# Side-chain swaps in a minibinder against a bacterial glyoxalase-family protein

How does a helical binder engage a surface where charged side chains, exposed backbone and nonpolar patches lie close together? Polar groups that give up water need new partners, while nonpolar ones need a close fit. This is the problem posed by the target, a bacterial glyoxalase/fosfomycin resistance/dioxygenase domain-containing protein.

Target sequence: MNPKTAREAEAAEFGRKLRGFGINLIVKDVLASVNFLREVLQMKVHRDNQDFAVVQSGRTYFQLHADHTYHSNPLPSLLPQEGARGAGVELRLYEIDPDECEVRARKLDFVILKKSEDRPHGLRECYILDNDGYCWVPSRTTENKSNNS

Starting binder, 94 residues: MSVADQAVEVLRRAMQMPPEEAIALLARSTARMVEAIPPDHPLLKLLIDAHVVARNGATRGRPGVRSVLETTAERFAELGDHDSADRVRELLRQ

Here is the predicted structure of the unmutated complex.
């Protein structure tokens, strides 16, 4: 093990624990994106700096990475120079109240692309754009045993 | 007032406001337009892009906002709406 810093050892240990599906979002300003995730979606942020963040939603971990961290990786060349990112992707969240997220998003002047409403697929959901235009869709089930009884 | 007129006016106002007020205006205007016009209308993406640019802070020197406005003027001209294209170009001169 190369012990250059405790932070490097902690990052490697964390990385080896990751399982299942993951997403790295390429963002212009990591700390601004962390603010969105904390304040609008109430996610837990484990590590964050100007280069990256490790974020948790329920049992799922995902990461934010700044544009500048992709030096030799051609993937960022697919991003628009300006404007919204993430066309064609919904970042769906389950068991998270869309009405509460919508209220917090509106208070912080994020774009509500589609307001909270019940859908035929058994969820109430809204569509919120973050700092870079990535679309987050918090949702909860619409089943309510008290309404049916 | 036409959708094009509303979009140009929103952009004009946003360029003349402090950043926090511009972000708020763009967010509210986009939400209203989403409810009122077809979802594939090119002016929705314009307003969304303007909001992203305004919020990211990279627009304080206005190179990103200028790029969005240049694209908008070209789009209006391609659609034959030369009055709107000219109004947007005048904003670029500010």
């Amino acid at each position: 093990m190369n012990p250059k810093t405790a932070r490097e050892a902690e990052a490697a240990e964390f990385g080896r624990k990751l399982r299942g599906f993951g997403i790295n979002l390429i963002v212009k300003d990591v700390l601004a994106s962390v603010n969105f995730l904390r304040e609008v979606l109430q996610m837990k942020v484990h590590r964050d700096n100007q280069d990256f963040a490790v974020v948790q939603s329920g049992r799922t971990y995902f990461q934010l990475h700044a544009d500048h961290t992709y030096h030799s990786n051609p993937l960022p060349s697919l991003l628009p120079q300006e404007g919204a990112r993430g066309a064609g992707v919904e970042l769906r969240l389950y068991e998270i109240d869309p009405d509460e997220c919508e209220v917090r998003a509106r208070k912080l002047d994020f774009v509500i692309l589609k307001k909270s409403e019940d859908r035929p697929h058994g969820l109430r959901e809204c569509y919120i754009l973050d700092n870079d235009g990535y679309c987050w869709v918090p949702s909860r089930t619409t089943e309510n045993k008290s309404n049916n009884s | 007032m036409s959708v094009a007129d509303q979009a140009v006016e929103v952009l004009r106002r946003a360029m003349q406001m402090p950043p926090e007020e511009a972000i708020a205006l763009l967010a509210r205007s986009t939400a209203r337009m989403v409810e009122a016009i077809p979802p594939d209308h090119p002016l929705l993406k314009l307003l969304i892009d303007a909001h992203v640019v305004a919020r990211n802070g990279a627009t304080r020197g206005r190179p990103g906002v200028r790029s969005v406005l240049e694209t908008t003027a070209e789009r209006f001209a391609e659609l034959g709406d030369h009055d709107s294209a000219d109004r947007v170009r005048e904003l670029l001169r500010q």

All structures and binding effects here are computed, not measured, and may be mistaken.

At the start, the binder's helix 2 lies along target D109, V111 and L113. Its helix 3 meets target K28, G83, A84, L129, N131, D132 and the stretch from L108 to V111.

## Variant 1: I37V and N56H

The swaps I37V and N56H together score above the starting design. On binder helix 3, N56 only rests against target K28, whereas histidine keeps that contact and adds hydrogen bonds to target D132 and the N131 backbone. Binder loop position 37 has no steady target contact in either form. The new bonds are a plausible cause, though neither swap is isolated. Both are carried forward.

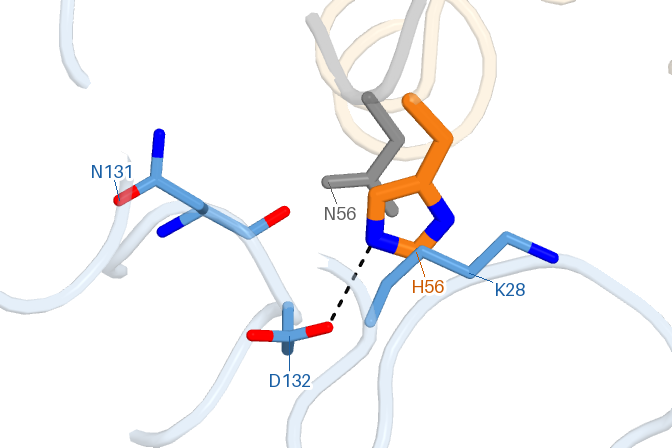
N56H is shown with target K28, N131 and D132, with the old side chain gray, the new one orange and target residues blue. Dashes in these pictures mark polar contacts in a single prediction; a bond that most other predictions lack is treated as absent in the text.

## Variant 2: R55A and S67E

R55A with S67E is strongly disfavored by the calculation, relative to the best design so far. Binder R55, on helix 3, hydrogen-bonds to the backbone of target L108 and D109 and lies against F110 and N131. Alanine keeps only the N131 contact. On helix 4, binder position 67 trades contact with target Q81 for E82, bringing negative charges together. Lost bonds and repulsion could both contribute, and neither swap is kept.

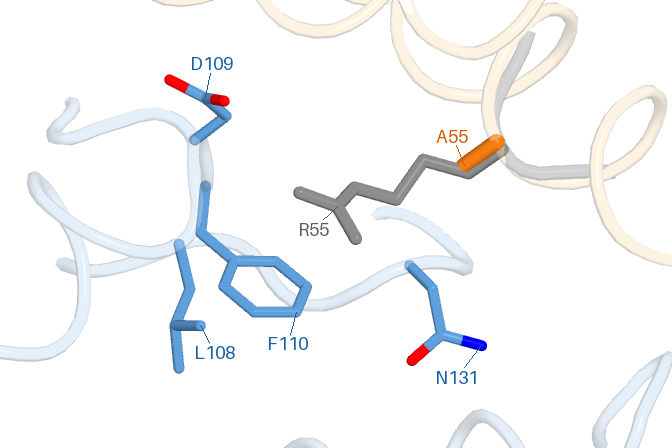
R55A is shown with target L108, D109, F110 and N131.

## Variant 3: R55A and H56F

Combining R55A with H56F scores far below the best design so far. Binder A55 only grazes target N131. Binder F56 still meets target K28, but its ring cannot form histidine's hydrogen bonds. A new bond from binder T59 to target D29 apparently fails to compensate, and the pair is dropped.

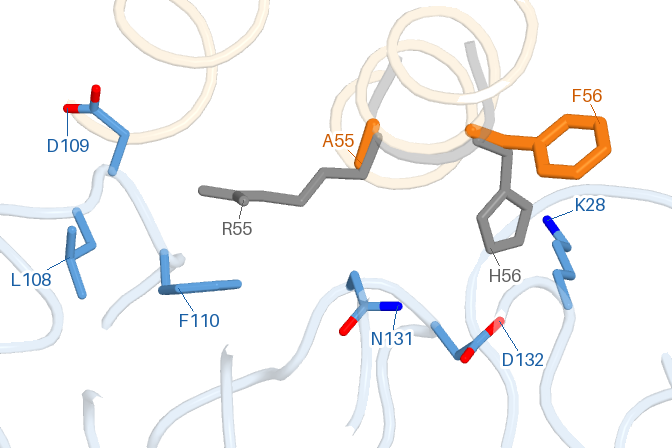
R55A and H56F appear beside target K28, L108, D109, F110, N131 and D132.

## Variant 4: T30S and R55K

T30S plus R55K is computed to be probably unfavorable and is not retained. On binder helix 2, serine preserves threonine's contact with target V111. Binder K55 keeps the positive charge and touches target F110, but loses the backbone bonds and the N131 contact. This tentatively suggests that charge alone cannot replace arginine's broad, hydrogen-donating guanidinium group.

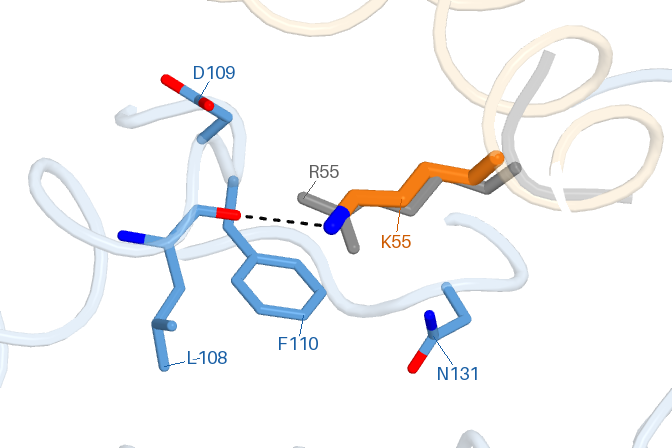
R55K is drawn with target L108, D109, F110 and N131.

## Variant 5: I48K and R55K

I48K and R55K are predicted to be severely damaging together and are discarded. In the best design so far, I48 on binder helix 3 makes a nonpolar contact with target L129. Putting a charge there while removing binder R55 may disrupt the helix's seating. The variant cannot be placed reliably on the target, however, so its contacts are unknown.

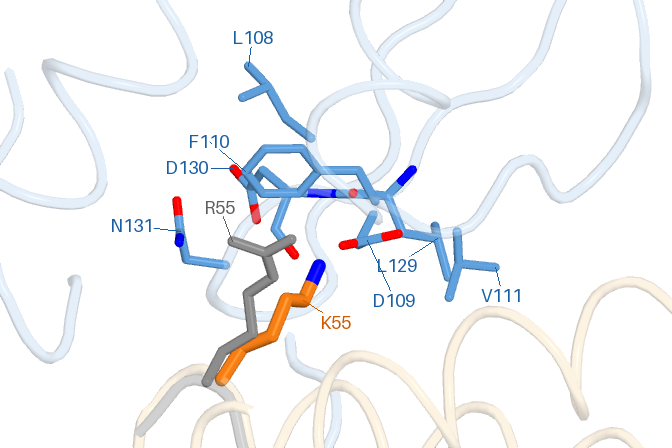
R55K, overlaid on the earlier design's pose, is shown with target L108, D109, F110, V111, L129, D130 and N131.

## Variant 6: I23L and R55L

The calculation strongly disfavors I23L with R55L. Binder position 23, on helix 2, only brushes target D109 with either side chain. Binder L55 still lies against target F110 and N131 but offers no hydrogen bonds to the L108 and D109 backbone, suggesting that packing alone is insufficient here. Neither swap stays.

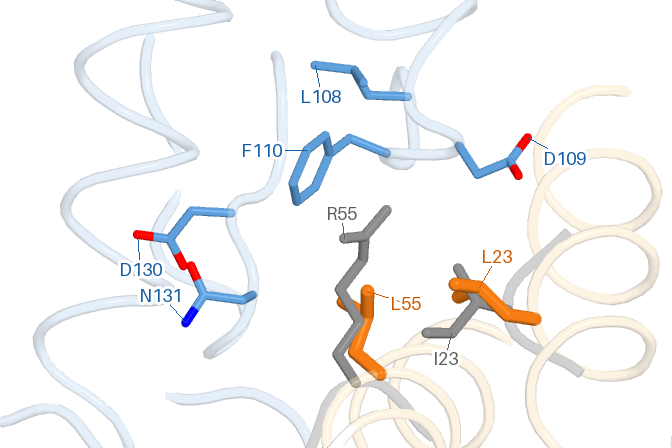
R55L and I23L are shown with target L108, D109, F110, D130 and N131.

## Variant 7: A7L and A22G

A7L with A22G scores far above the best design so far. Neither binder position, on helices 1 and 2 respectively, has steady target contact before or after. Instead, contacts shift elsewhere: binder R28 now meets target D109, and binder A31 and V34 meet target V111. Binder A27 and T30 lose their contacts with those residues, and binder H51 loses its bond to the target D109 backbone.

A larger leucine and a smaller glycine may repack the binder so that helix 2 sits differently, but neither can be credited alone. Both are carried forward.

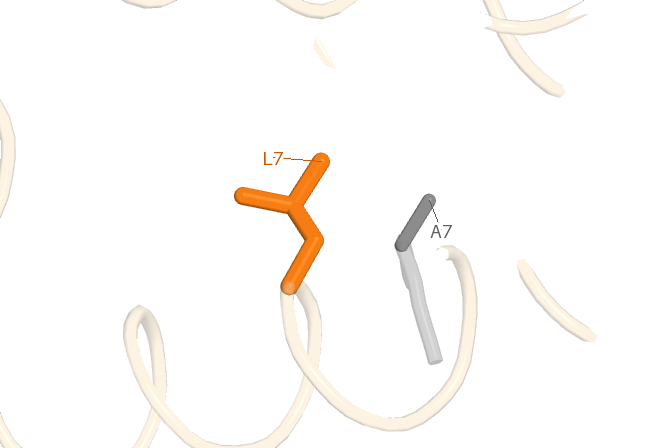
A7L is shown, with no target residue near enough to draw.

## Variant 8: L7V and T59D

Against the new best design so far, L7V with T59D is computed to be highly unfavorable. Binder V7 still has no steady target contact, while binder loop residue 59 gains one with target A32. Helix 2 largely reverts, with binder A24, A27 and T30 making contacts in place of those just gained. The smaller valine may undo the repacking, or the added charge may be costly. Both swaps are dropped.

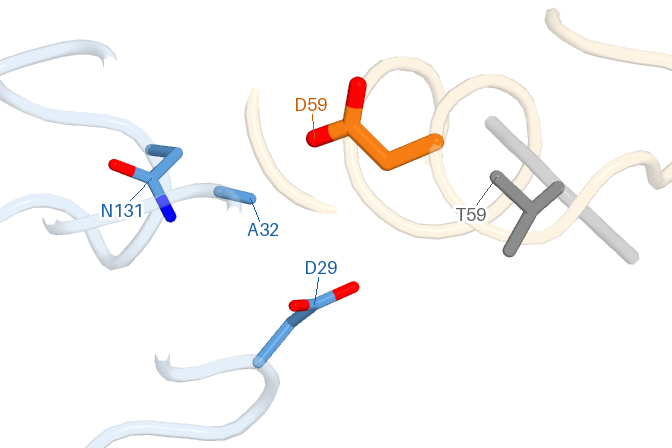
T59D appears with target D29, A32 and N131.

## Variant 9: R28E and D49I

R28E together with D49I is predicted to be very damaging and is set aside. Binder position 28 loses its contact with target D109, plausibly because glutamate repels it. On helix 3, binder D49 fits against target G83 and hydrogen-bonds to the A84 backbone, whereas isoleucine merely skims this loop. Helix 2 also slips toward its starting contacts, leaving several possible causes.

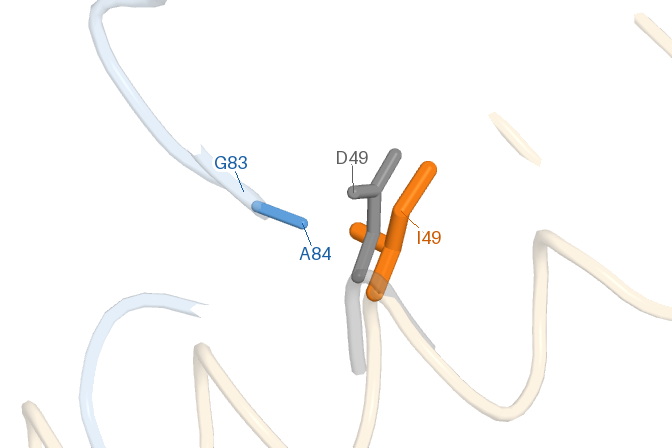
D49I is drawn beside target G83 and A84.

## Variant 10: H56Q and T59S

H56Q and T59S are predicted to be tolerated, scoring about level with the best design so far, which stays unchanged. Binder Q56 retains the contact with target K28 and the bond to D132, but loses the N131 backbone bond. Neither threonine nor serine at binder position 59 steadily touches the target. Glutamine's amide seems an adequate substitute for histidine.

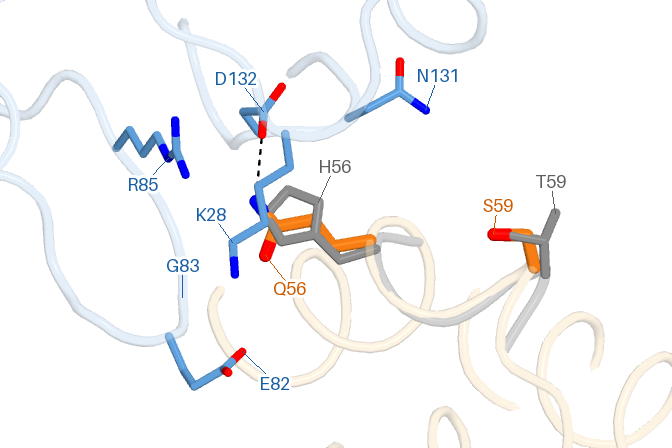
H56Q and T59S are shown with target K28, E82, G83, R85, N131 and D132.

## Variant 11: H56N and T72V

H56N with T72V is computed to be roughly neutral and is not adopted. Binder position 72, on helix 4, makes no steady target contact either way. Binder N56 loses the bond to target D132 but still meets K28 and, unlike in the starting design, bonds to the N131 backbone. Histidine itself therefore seems dispensable, and a bond to either target N131 or D132 may suffice.

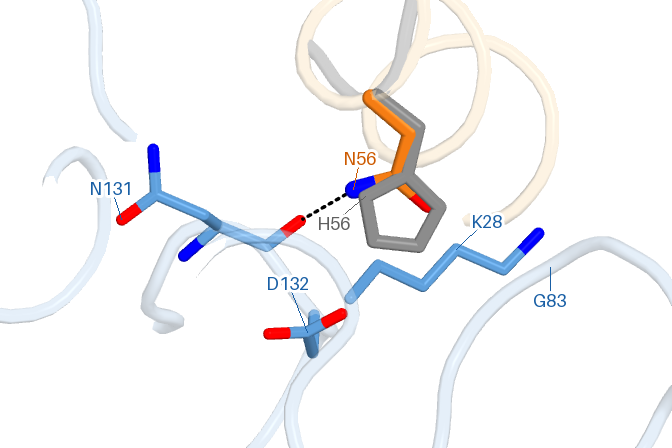
H56N appears with target K28, G83, N131 and D132.

## Variant 12: V34I and H51D

V34I plus H51D scores below the best design so far and is dropped. Both binder positions still touch target V111, but binder R55 loses its bond to the target L108 backbone. Aspartate, a helical turn from R55, may divert the arginine or sit poorly against the nonpolar valine. The bulkier isoleucine could also contribute.

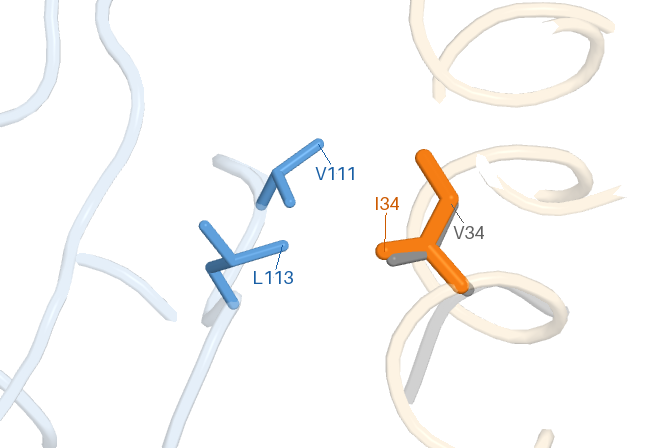
V34I is shown with target V111 and L113.

## Variant 13: V34F and R55I

The pairing of V34F and R55I is heavily disfavored by the calculation. Binder F34 reaches target L113 as well as V111. Binder I55 lies against target D109, F110 and N131 without arginine's backbone bonds. Among other shifts, binder H51 regains its bond to the target D109 backbone and binder V53 leaves target E82. The gains apparently cannot offset the losses, and neither swap is kept.

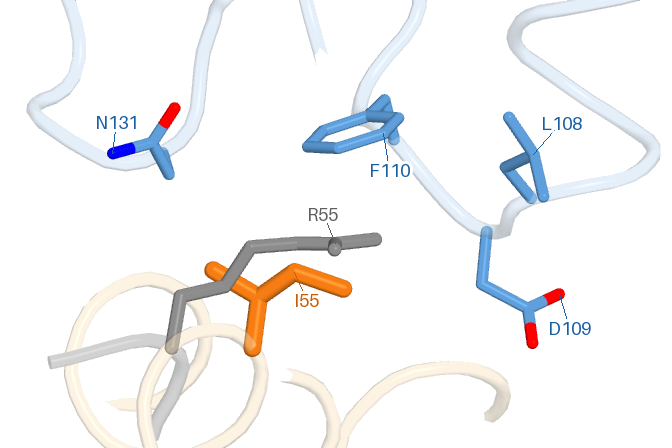
R55I is drawn with target L108, D109, F110 and N131.

## Variant 14: R32H and D49N

R32H with D49N is computed to be unfavorable and is not carried forward. On helix 2, binder position 32 gives up a marginal contact with target D109. Binder N49 preserves aspartate's contacts with target G83 and A84, so the local contacts explain little. Elsewhere, binder R75 on helix 4 loses its hydrogen bond to the target E82 backbone, which may matter.

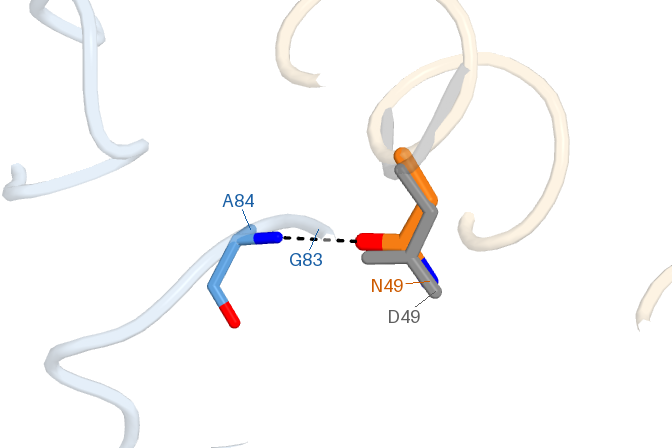
D49N appears beside target G83 and A84.

## Variant 15: E35N and R55M

E35N and R55M together score below the best design so far. On helix 2, binder E35 forms a salt bridge with target R106 but sits near the like-charged E102. Asparagine removes attraction and repulsion alike, only brushing target R106 and I112. Binder M55 touches target F110 and N131 but lacks the backbone bonds, a likely cost. The pair is dropped.

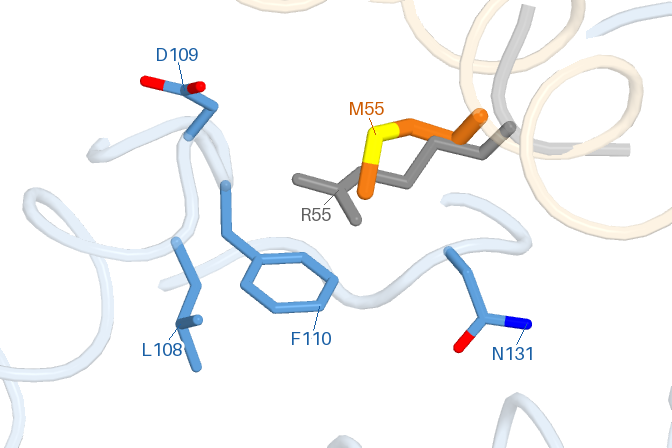
R55M is shown with target L108, D109, F110 and N131.

## The final design and what the target wants

The best design overall is variant 7, which carries A7L, A22G, I37V and N56H. It scores far above the start, and its interface is predicted with confidence.

Final sequence: MSVADQLVEVLRRAMQMPPEEGIALLARSTARMVEAVPPDHPLLKLLIDAHVVARHGATRGRPGVRSVLETTAERFAELGDHDSADRVRELLRQ

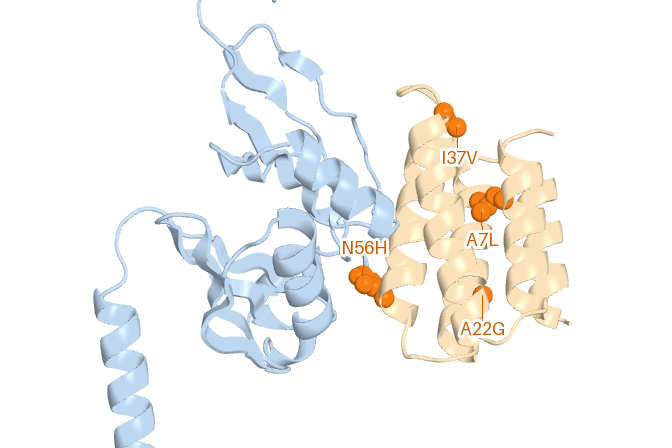
The final complex is shown with the target pale blue, the binder pale orange and side chains that differ from the start as orange spheres.

The predictions favor a binder that supplies hydrogen bonds to the target's exposed backbone. The clearest case is arginine at binder position 55, facing target L108 and D109. Every variant replacing it scores lower, one only probably so, although each also carries another swap. Binder position 56 accepts histidine, glutamine or asparagine bonding to target N131 or D132. The favored design also keeps binder D49 and R75 bonded to the target's E82–A84 loop.

Around these bonds, the predictions favor nonpolar contact from binder I48 to target L129, from binder V52 to target G83 and A84, and from binder A31 and V34 to target V111. They also favor binder R28 beside target D109, and the binder's L7 and G22 pair, which appears to position helix 2 indirectly. With the caution that paired swaps require, they argue against trading hydrogen bonds for nonpolar bulk, placing charges against target L129 or V111, and bringing acidic side chains toward target E82 or D109.